Scientist: The binder covers a long, mostly helical face of an ESAT-6-like protein from Paenibacillus, a hydrophobic strip bordered by charged residues.

The target sequence is MPTPQEIRRQAANVNSAAEDVRREQSKNDSSAGQSSTWWKGEAGDTYRKEYAEISQEITKLLNRLRDLQSQLSRLAAGVQRADEERARARAAEEAAQRALAAAAKKK

The starting design, a 79-residue minibinder, is MSDETLEELERVLAKIDAINQFEELMEYIKEHGLSDEEAAKAIKAVRRKLRARGGPLPPEDFEEFVEDVVEEIEEEEKS

Predicted starting complex, target first:
């Protein structure tokens, strides 16, 4: 079972990877846009059209990664709350046991 | 990490690698002086291949594929 910290680290890794992809996409978008200055005609138009389709697919996948990152963050918070609830239950049980033992000795 | 999260990240990385190969095709066309018609045909053929795979070709296979596509186009123009 992963700890909250392990889950948050995975969410951070996903975020870091997504930022790297966005940076690369921005570089490639710029290159494709600049191609219009030297690459005219049917081939250039075709390249920019096909490139734009691939770039739109990347944007859709990045949106899905953001959704997955959000899910990981909510999971980590839920696991942490469950751990805190179990810790409180254990402390309450231990306190009850100590009280029972103390009462038995006073008799 | 969940299996779904890992699969999605792999898809994103594959897509960015495929777009980098598409940019390599642009450089190939610049270096080899393809005609406008030849270049348009090559771009469409490569795009079809990358779309069918859902990701990049291995680098050595990509160079061979582009060369094969250009060779096929040149043969069509002779006939």

How do they fit together?

Colleague: All structures and outcomes here come from computation, not from laboratory measurement. Binder helix 1 runs along the strip, from target L68 and L65 past I58 and Y51 to W38. Helix 2 covers target W39, the region around E42 and A43, and an acidic edge formed by E50, E53 and E57. Each step mutates the incumbent, the best design so far, and is compared with it.

Scientist: What does I16->K do in helix 1?

Colleague: It is expected to make a stronger binder, and it becomes the incumbent. Lysine lies against target V21 and E24, just as isoleucine does. Its carbon chain plausibly suits the valine while its charge complements the glutamate. Elsewhere, binder E4 gains a salt bridge to target R64.

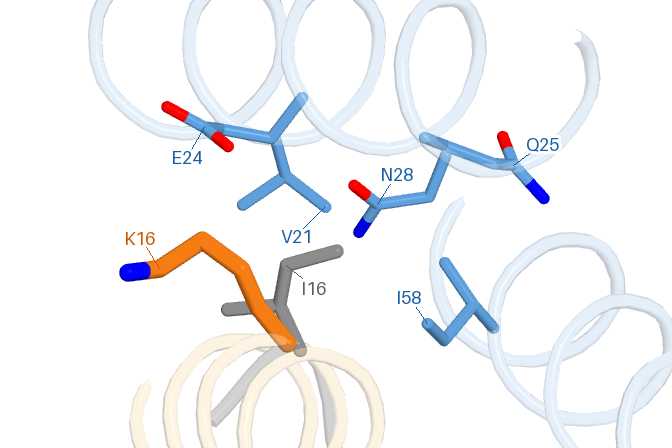
I16->K near target V21, E24 and N28, with the old side chain gray, the new one orange and target residues blue. The close-ups each come from a single predicted structure, whose polar contacts are dashed; the description keeps to bonds found in a majority of the models.

Scientist: And M1->V, at the binder's N-terminus?

Colleague: A weaker binder is expected, so methionine stays. M1 touches target Q10 and V14 and makes a backbone hydrogen bond to Q10. Valine exchanges these for target L72, and binder E4 loses its salt bridge, suggesting a less favorable seating of this end.

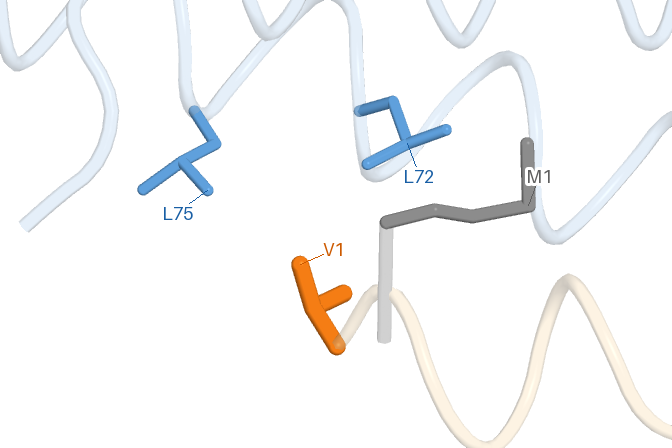
M1->V with target L72 and L75, the old binder overlaid on the new pose.

Scientist: What about its neighbor, S2->T?

Colleague: Predicted binding is about the same, and serine remains. Either loop residue only grazes target Q10, so the added methyl probably has little to rest on.

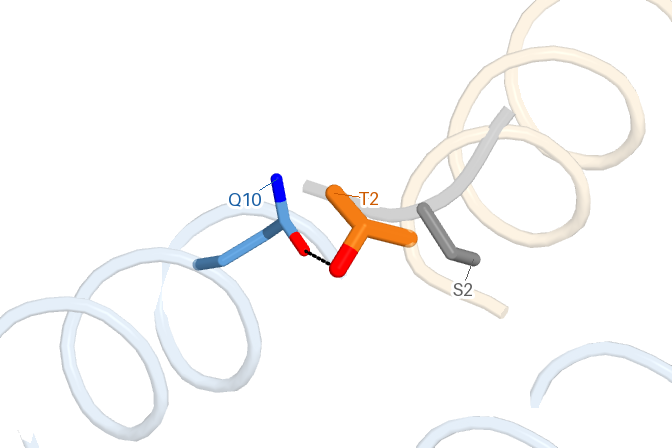
S2->T beside target Q10.

Scientist: How does F22->Y fare in helix 1?

Colleague: It is expected to bind about equally well and is not adopted. Phenylalanine sits among target Y47, E50, Y51 and I54. Tyrosine adds a hydrogen bond to E50 and a backbone hydrogen bond with Y47, but loses Y51. The polar gains may offset the lost packing.

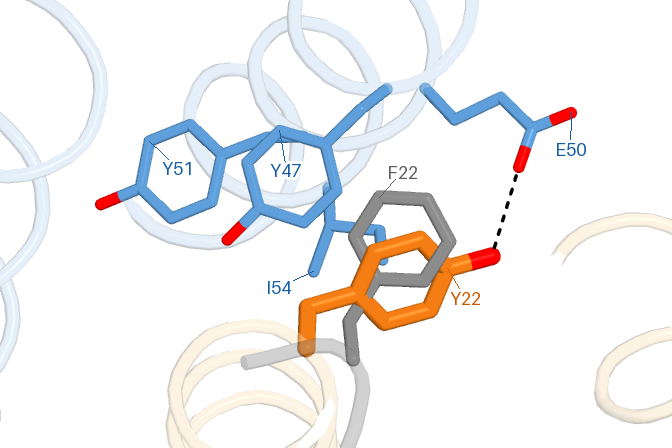
F22->Y among target Y47, E50, Y51 and I54.

Scientist: What if E4->D shortens an acid early in that helix?

Colleague: No real change in binding is predicted, so E4 stays. Aspartate loses the salt bridge to target R64 and most of the contact with L68, which suggests that neither contributes much.

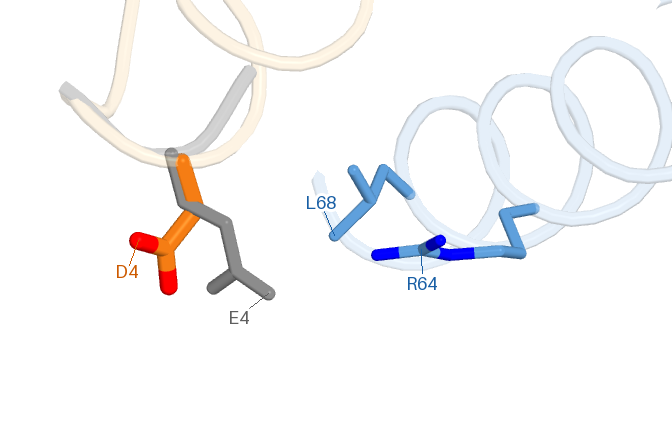
E4->D beside target R64 and L68.

Scientist: Over in helix 2, what comes of A40->K?

Colleague: This design is expected to be a stronger binder, and the incumbent now carries I16->K/A40->K. Alanine rests against target E42 and A43. Lysine keeps A43, reaches T46 and forms a salt bridge with E42. A positive charge probably suits a spot where binder D36 otherwise crowds the target's acid, though D36 also gives up a hydrogen bond.

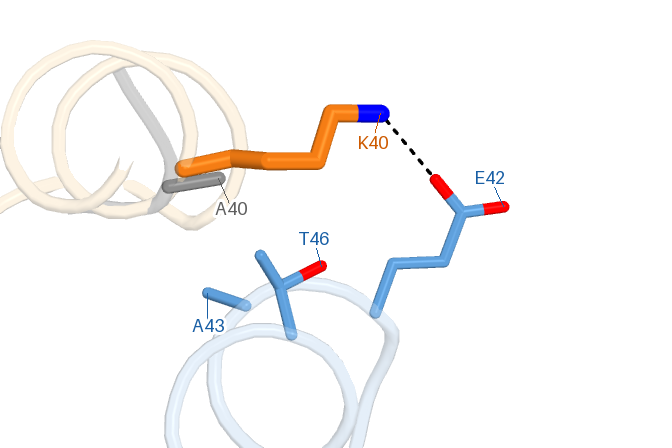
A40->K with target E42, A43 and T46.

Scientist: Does K30->R make a difference?

Colleague: Expected binding is similar, and lysine is retained. Both long, basic side chains lie against target W38 from the far end of helix 1, and arginine finds no additional partner.

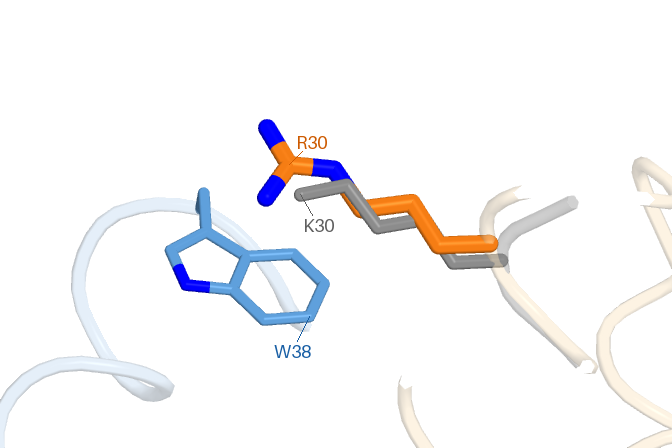
K30->R beside target W38.

Scientist: What happens with an aromatic ring in helix 1, L9->F?

Colleague: That step is expected to give a weaker binder and is dropped. Leucine lightly brushes target V14, A17 and L65. Phenylalanine settles against A17, while binder K15 loses target I54. The bulkier ring may nudge the helix out of position.

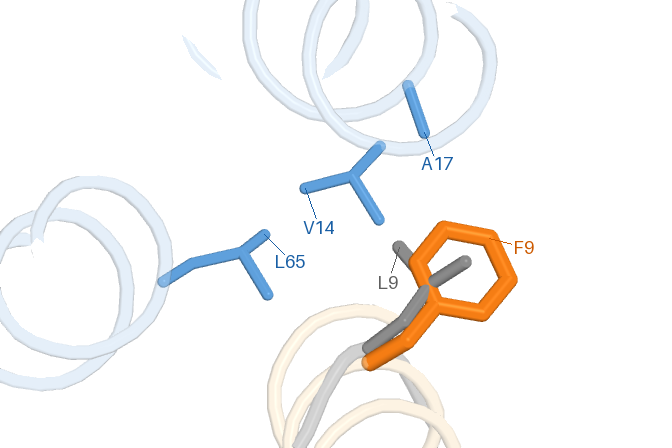
L9->F near target V14, A17 and L65.

Scientist: And T5->S, one turn earlier?

Colleague: The prediction is a comparable binder, so threonine stays. Removing the methyl trades packing against target V14 for a hydrogen bond to target Q69, apparently an even exchange.

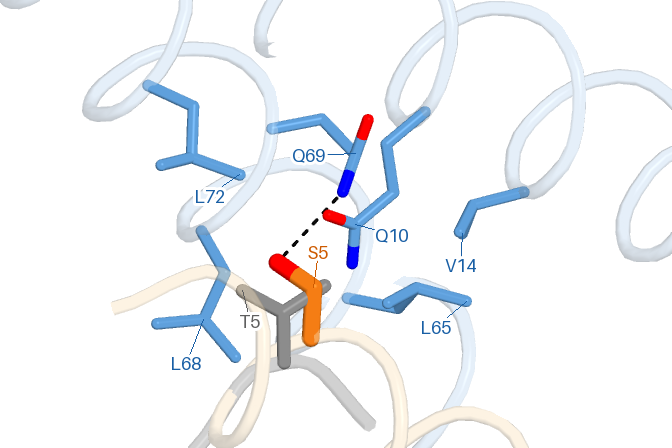
T5->S with surrounding target residues, including V14 and Q69.

Scientist: What about trimming helix 2 with I43->V?

Colleague: It is expected to be neither stronger nor weaker, and the incumbent stands. Valine still meets target W39 and Y47, and touches T46 in place of A43. Either branched hydrophobic residue seems sufficient to cover those aromatics.

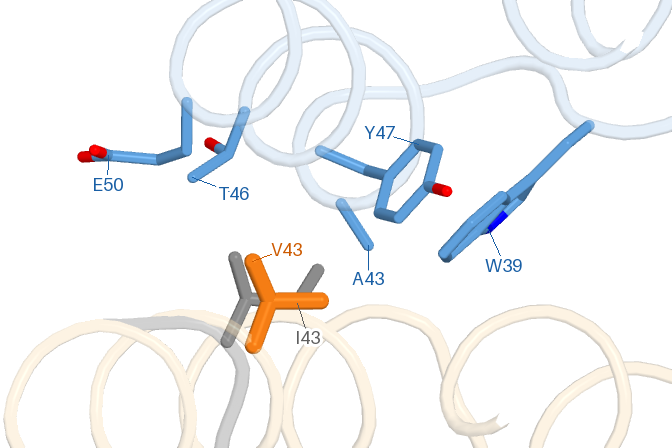
I43->V near target W39, A43, T46 and Y47.

Scientist: Back at binder position 16, how does K16->H compare?

Colleague: Predicted binding holds level, and lysine carries on. In the incumbent, K16 now makes a salt bridge with target E24. Histidine lacks it but still contacts target V21 and E24. The advantage over isoleucine may therefore come from having a polar group beside the acid, with the salt bridge optional.

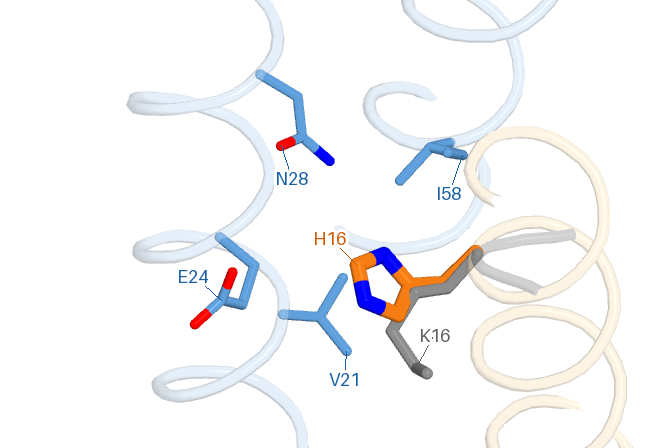
K16->H near target V21, E24 and N28.

Scientist: What does R51->L do in helix 2?

Colleague: The result is expected to be a far weaker binder, so arginine stays. Neither residue has a stable target contact here, so local contacts don't explain the drop. R51 does pair with target E50 and E53 in the starting design, and its charge may still complement that acidic edge. Farther away, binder K16 loses its salt bridge.

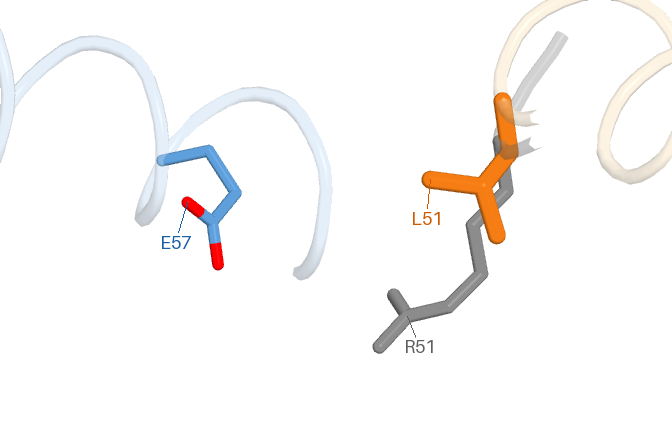
R51->L with target E57.

Scientist: And I19->L, midway along helix 1?

Colleague: It should bind about as well, by prediction, and is not taken up. Leucine preserves the contacts with target Y51, I54 and I58, exchanging S55 for N28. This hydrophobic patch appears to accept either shape.

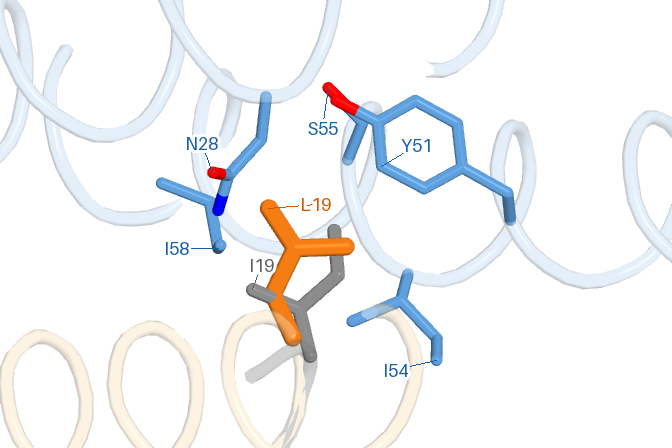
I19->L among target N28, Y51, I54, S55 and I58.

Scientist: How about M26->L, farther along?

Colleague: Expected strength is essentially unchanged, leaving methionine in place. Both residues nestle against target W38, W39 and Y47, so hydrophobic bulk probably matters more than the sulfur.

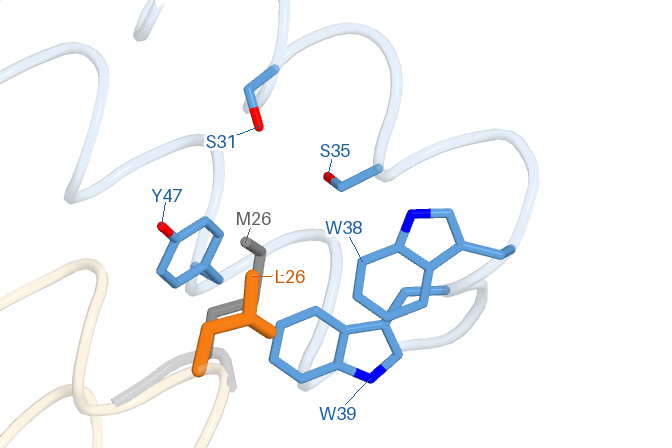
M26->L near target W38, W39 and Y47.

Scientist: What does F22->Y do now that the incumbent has K40?

Colleague: This time a far weaker binder is expected, and phenylalanine is kept. Tyrosine retains target Y47 and E50 but loses both Y51 and I54, without the hydrogen bonds of the earlier step. Binder K16 also loses its salt bridge. An unpaired hydroxyl may be costly here, though the contacts don't show why the two backgrounds differ.

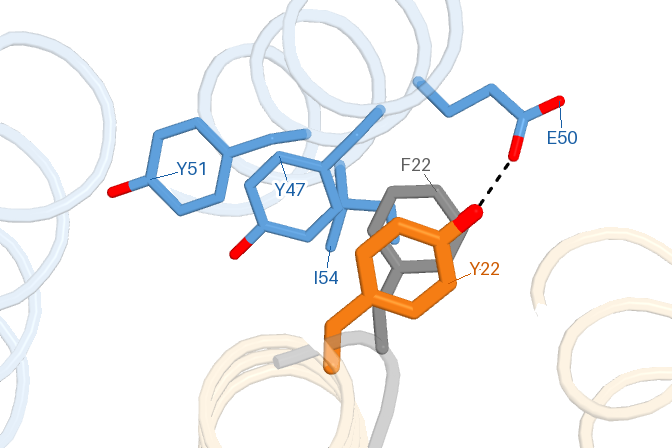
F22->Y in the K40 binder, with target Y47, E50, Y51 and I54.

Scientist: What about tyrosine one turn back, I19->Y?

Colleague: It is expected to be a weaker binder and is set aside. The ring leaves target Y51 and S55 for L61 and E57, hydrogen bonding to the latter. Binder E4 and E8 lose contacts too. Since leucine is tolerated, tyrosine may simply be too large to sit here without shifting the helix.

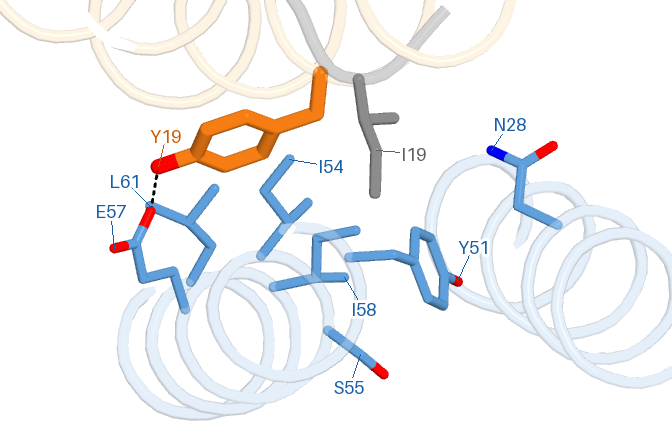
I19->Y near target Y51, I54, S55, E57, I58 and L61.

Scientist: At the N-terminus again, what follows from M1->Q?

Colleague: Much the same binding is predicted, and M1 remains. Glutamine gives up target Q10 and only skims L75. Losing Q10 is therefore unlikely to account by itself for the valine result.

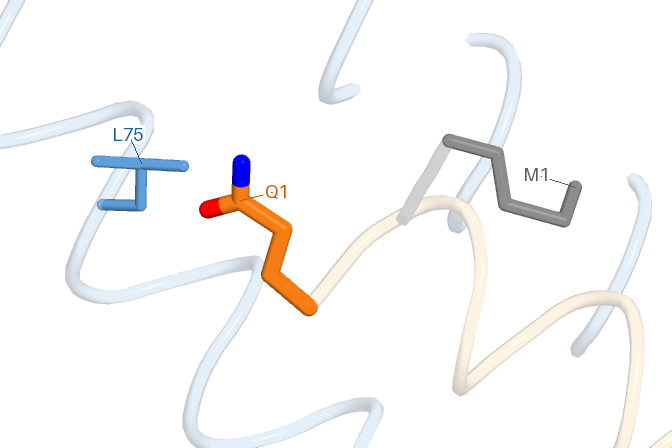
M1->Q with target L75, the old binder overlaid on the new pose.

Scientist: And K15->R in helix 1?

Colleague: An equivalent binder is expected, so lysine stays. Arginine keeps the salt bridge to target E57 and the contact with I58, while touching L61 instead of I54. Both offer a long stem for the hydrophobic strip and a positive tip for its edge.

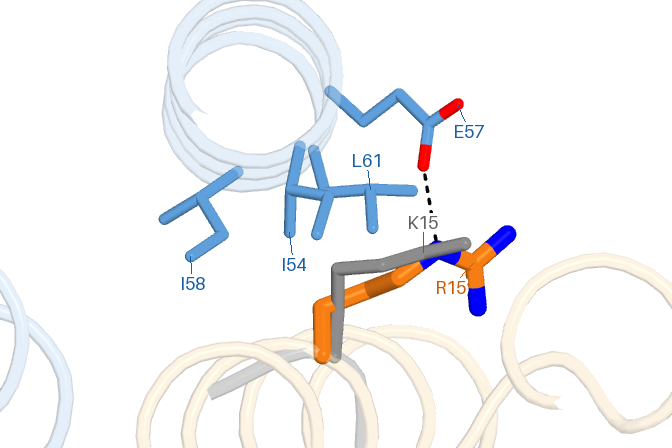
K15->R among target I54, E57, I58 and L61.

Scientist: Which design comes out best overall?

Colleague: The one with I16->K/A40->K, which is expected to be a far stronger binder than the start and has a confidently modelled interface.

Its sequence is MSDETLEELERVLAKKDAINQFEELMEYIKEHGLSDEEAKKAIKAVRRKLRARGGPLPPEDFEEFVEDVVEEIEEEEKS

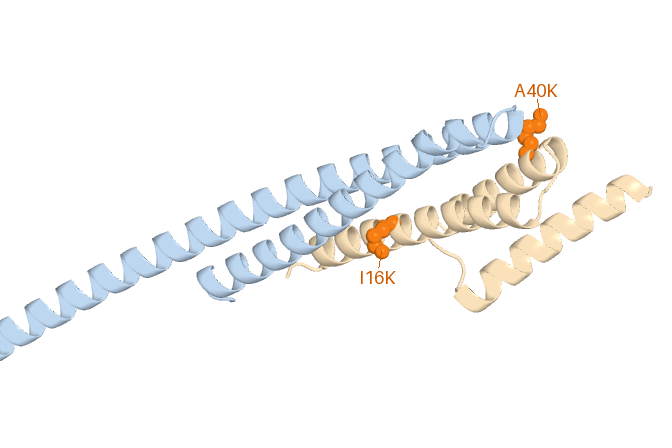
The final complex, with the target pale blue, the binder pale orange and the I16->K/A40->K side chains as orange spheres.

Scientist: So what does this target want from a binder?

Colleague: The predictions favor a hydrophobic center with basic residues along the target's acidic borders. Binder V12, I19, F22, M26 and I43 form that center, covering the target from L61 to W38 and W39. Medium-sized hydrophobic side chains suit positions 19, 26 and 43, while phenylalanine is the more dependable choice at 22.

Around it, they favor lysine at binder position 40 facing target E42, lysine or histidine at 16 facing target E24, and lysine or arginine at 15 facing target E57. Binder R47 pairs with target E50, E53 and E57, and binder R51 is worth keeping even without a fixed partner.

They argue against leucine at binder position 51, valine at 1, phenylalanine at 9 and tyrosine at 19 or 22. In the hydrophobic center, trading existing packing for a new hydrogen bond brings no predicted gain.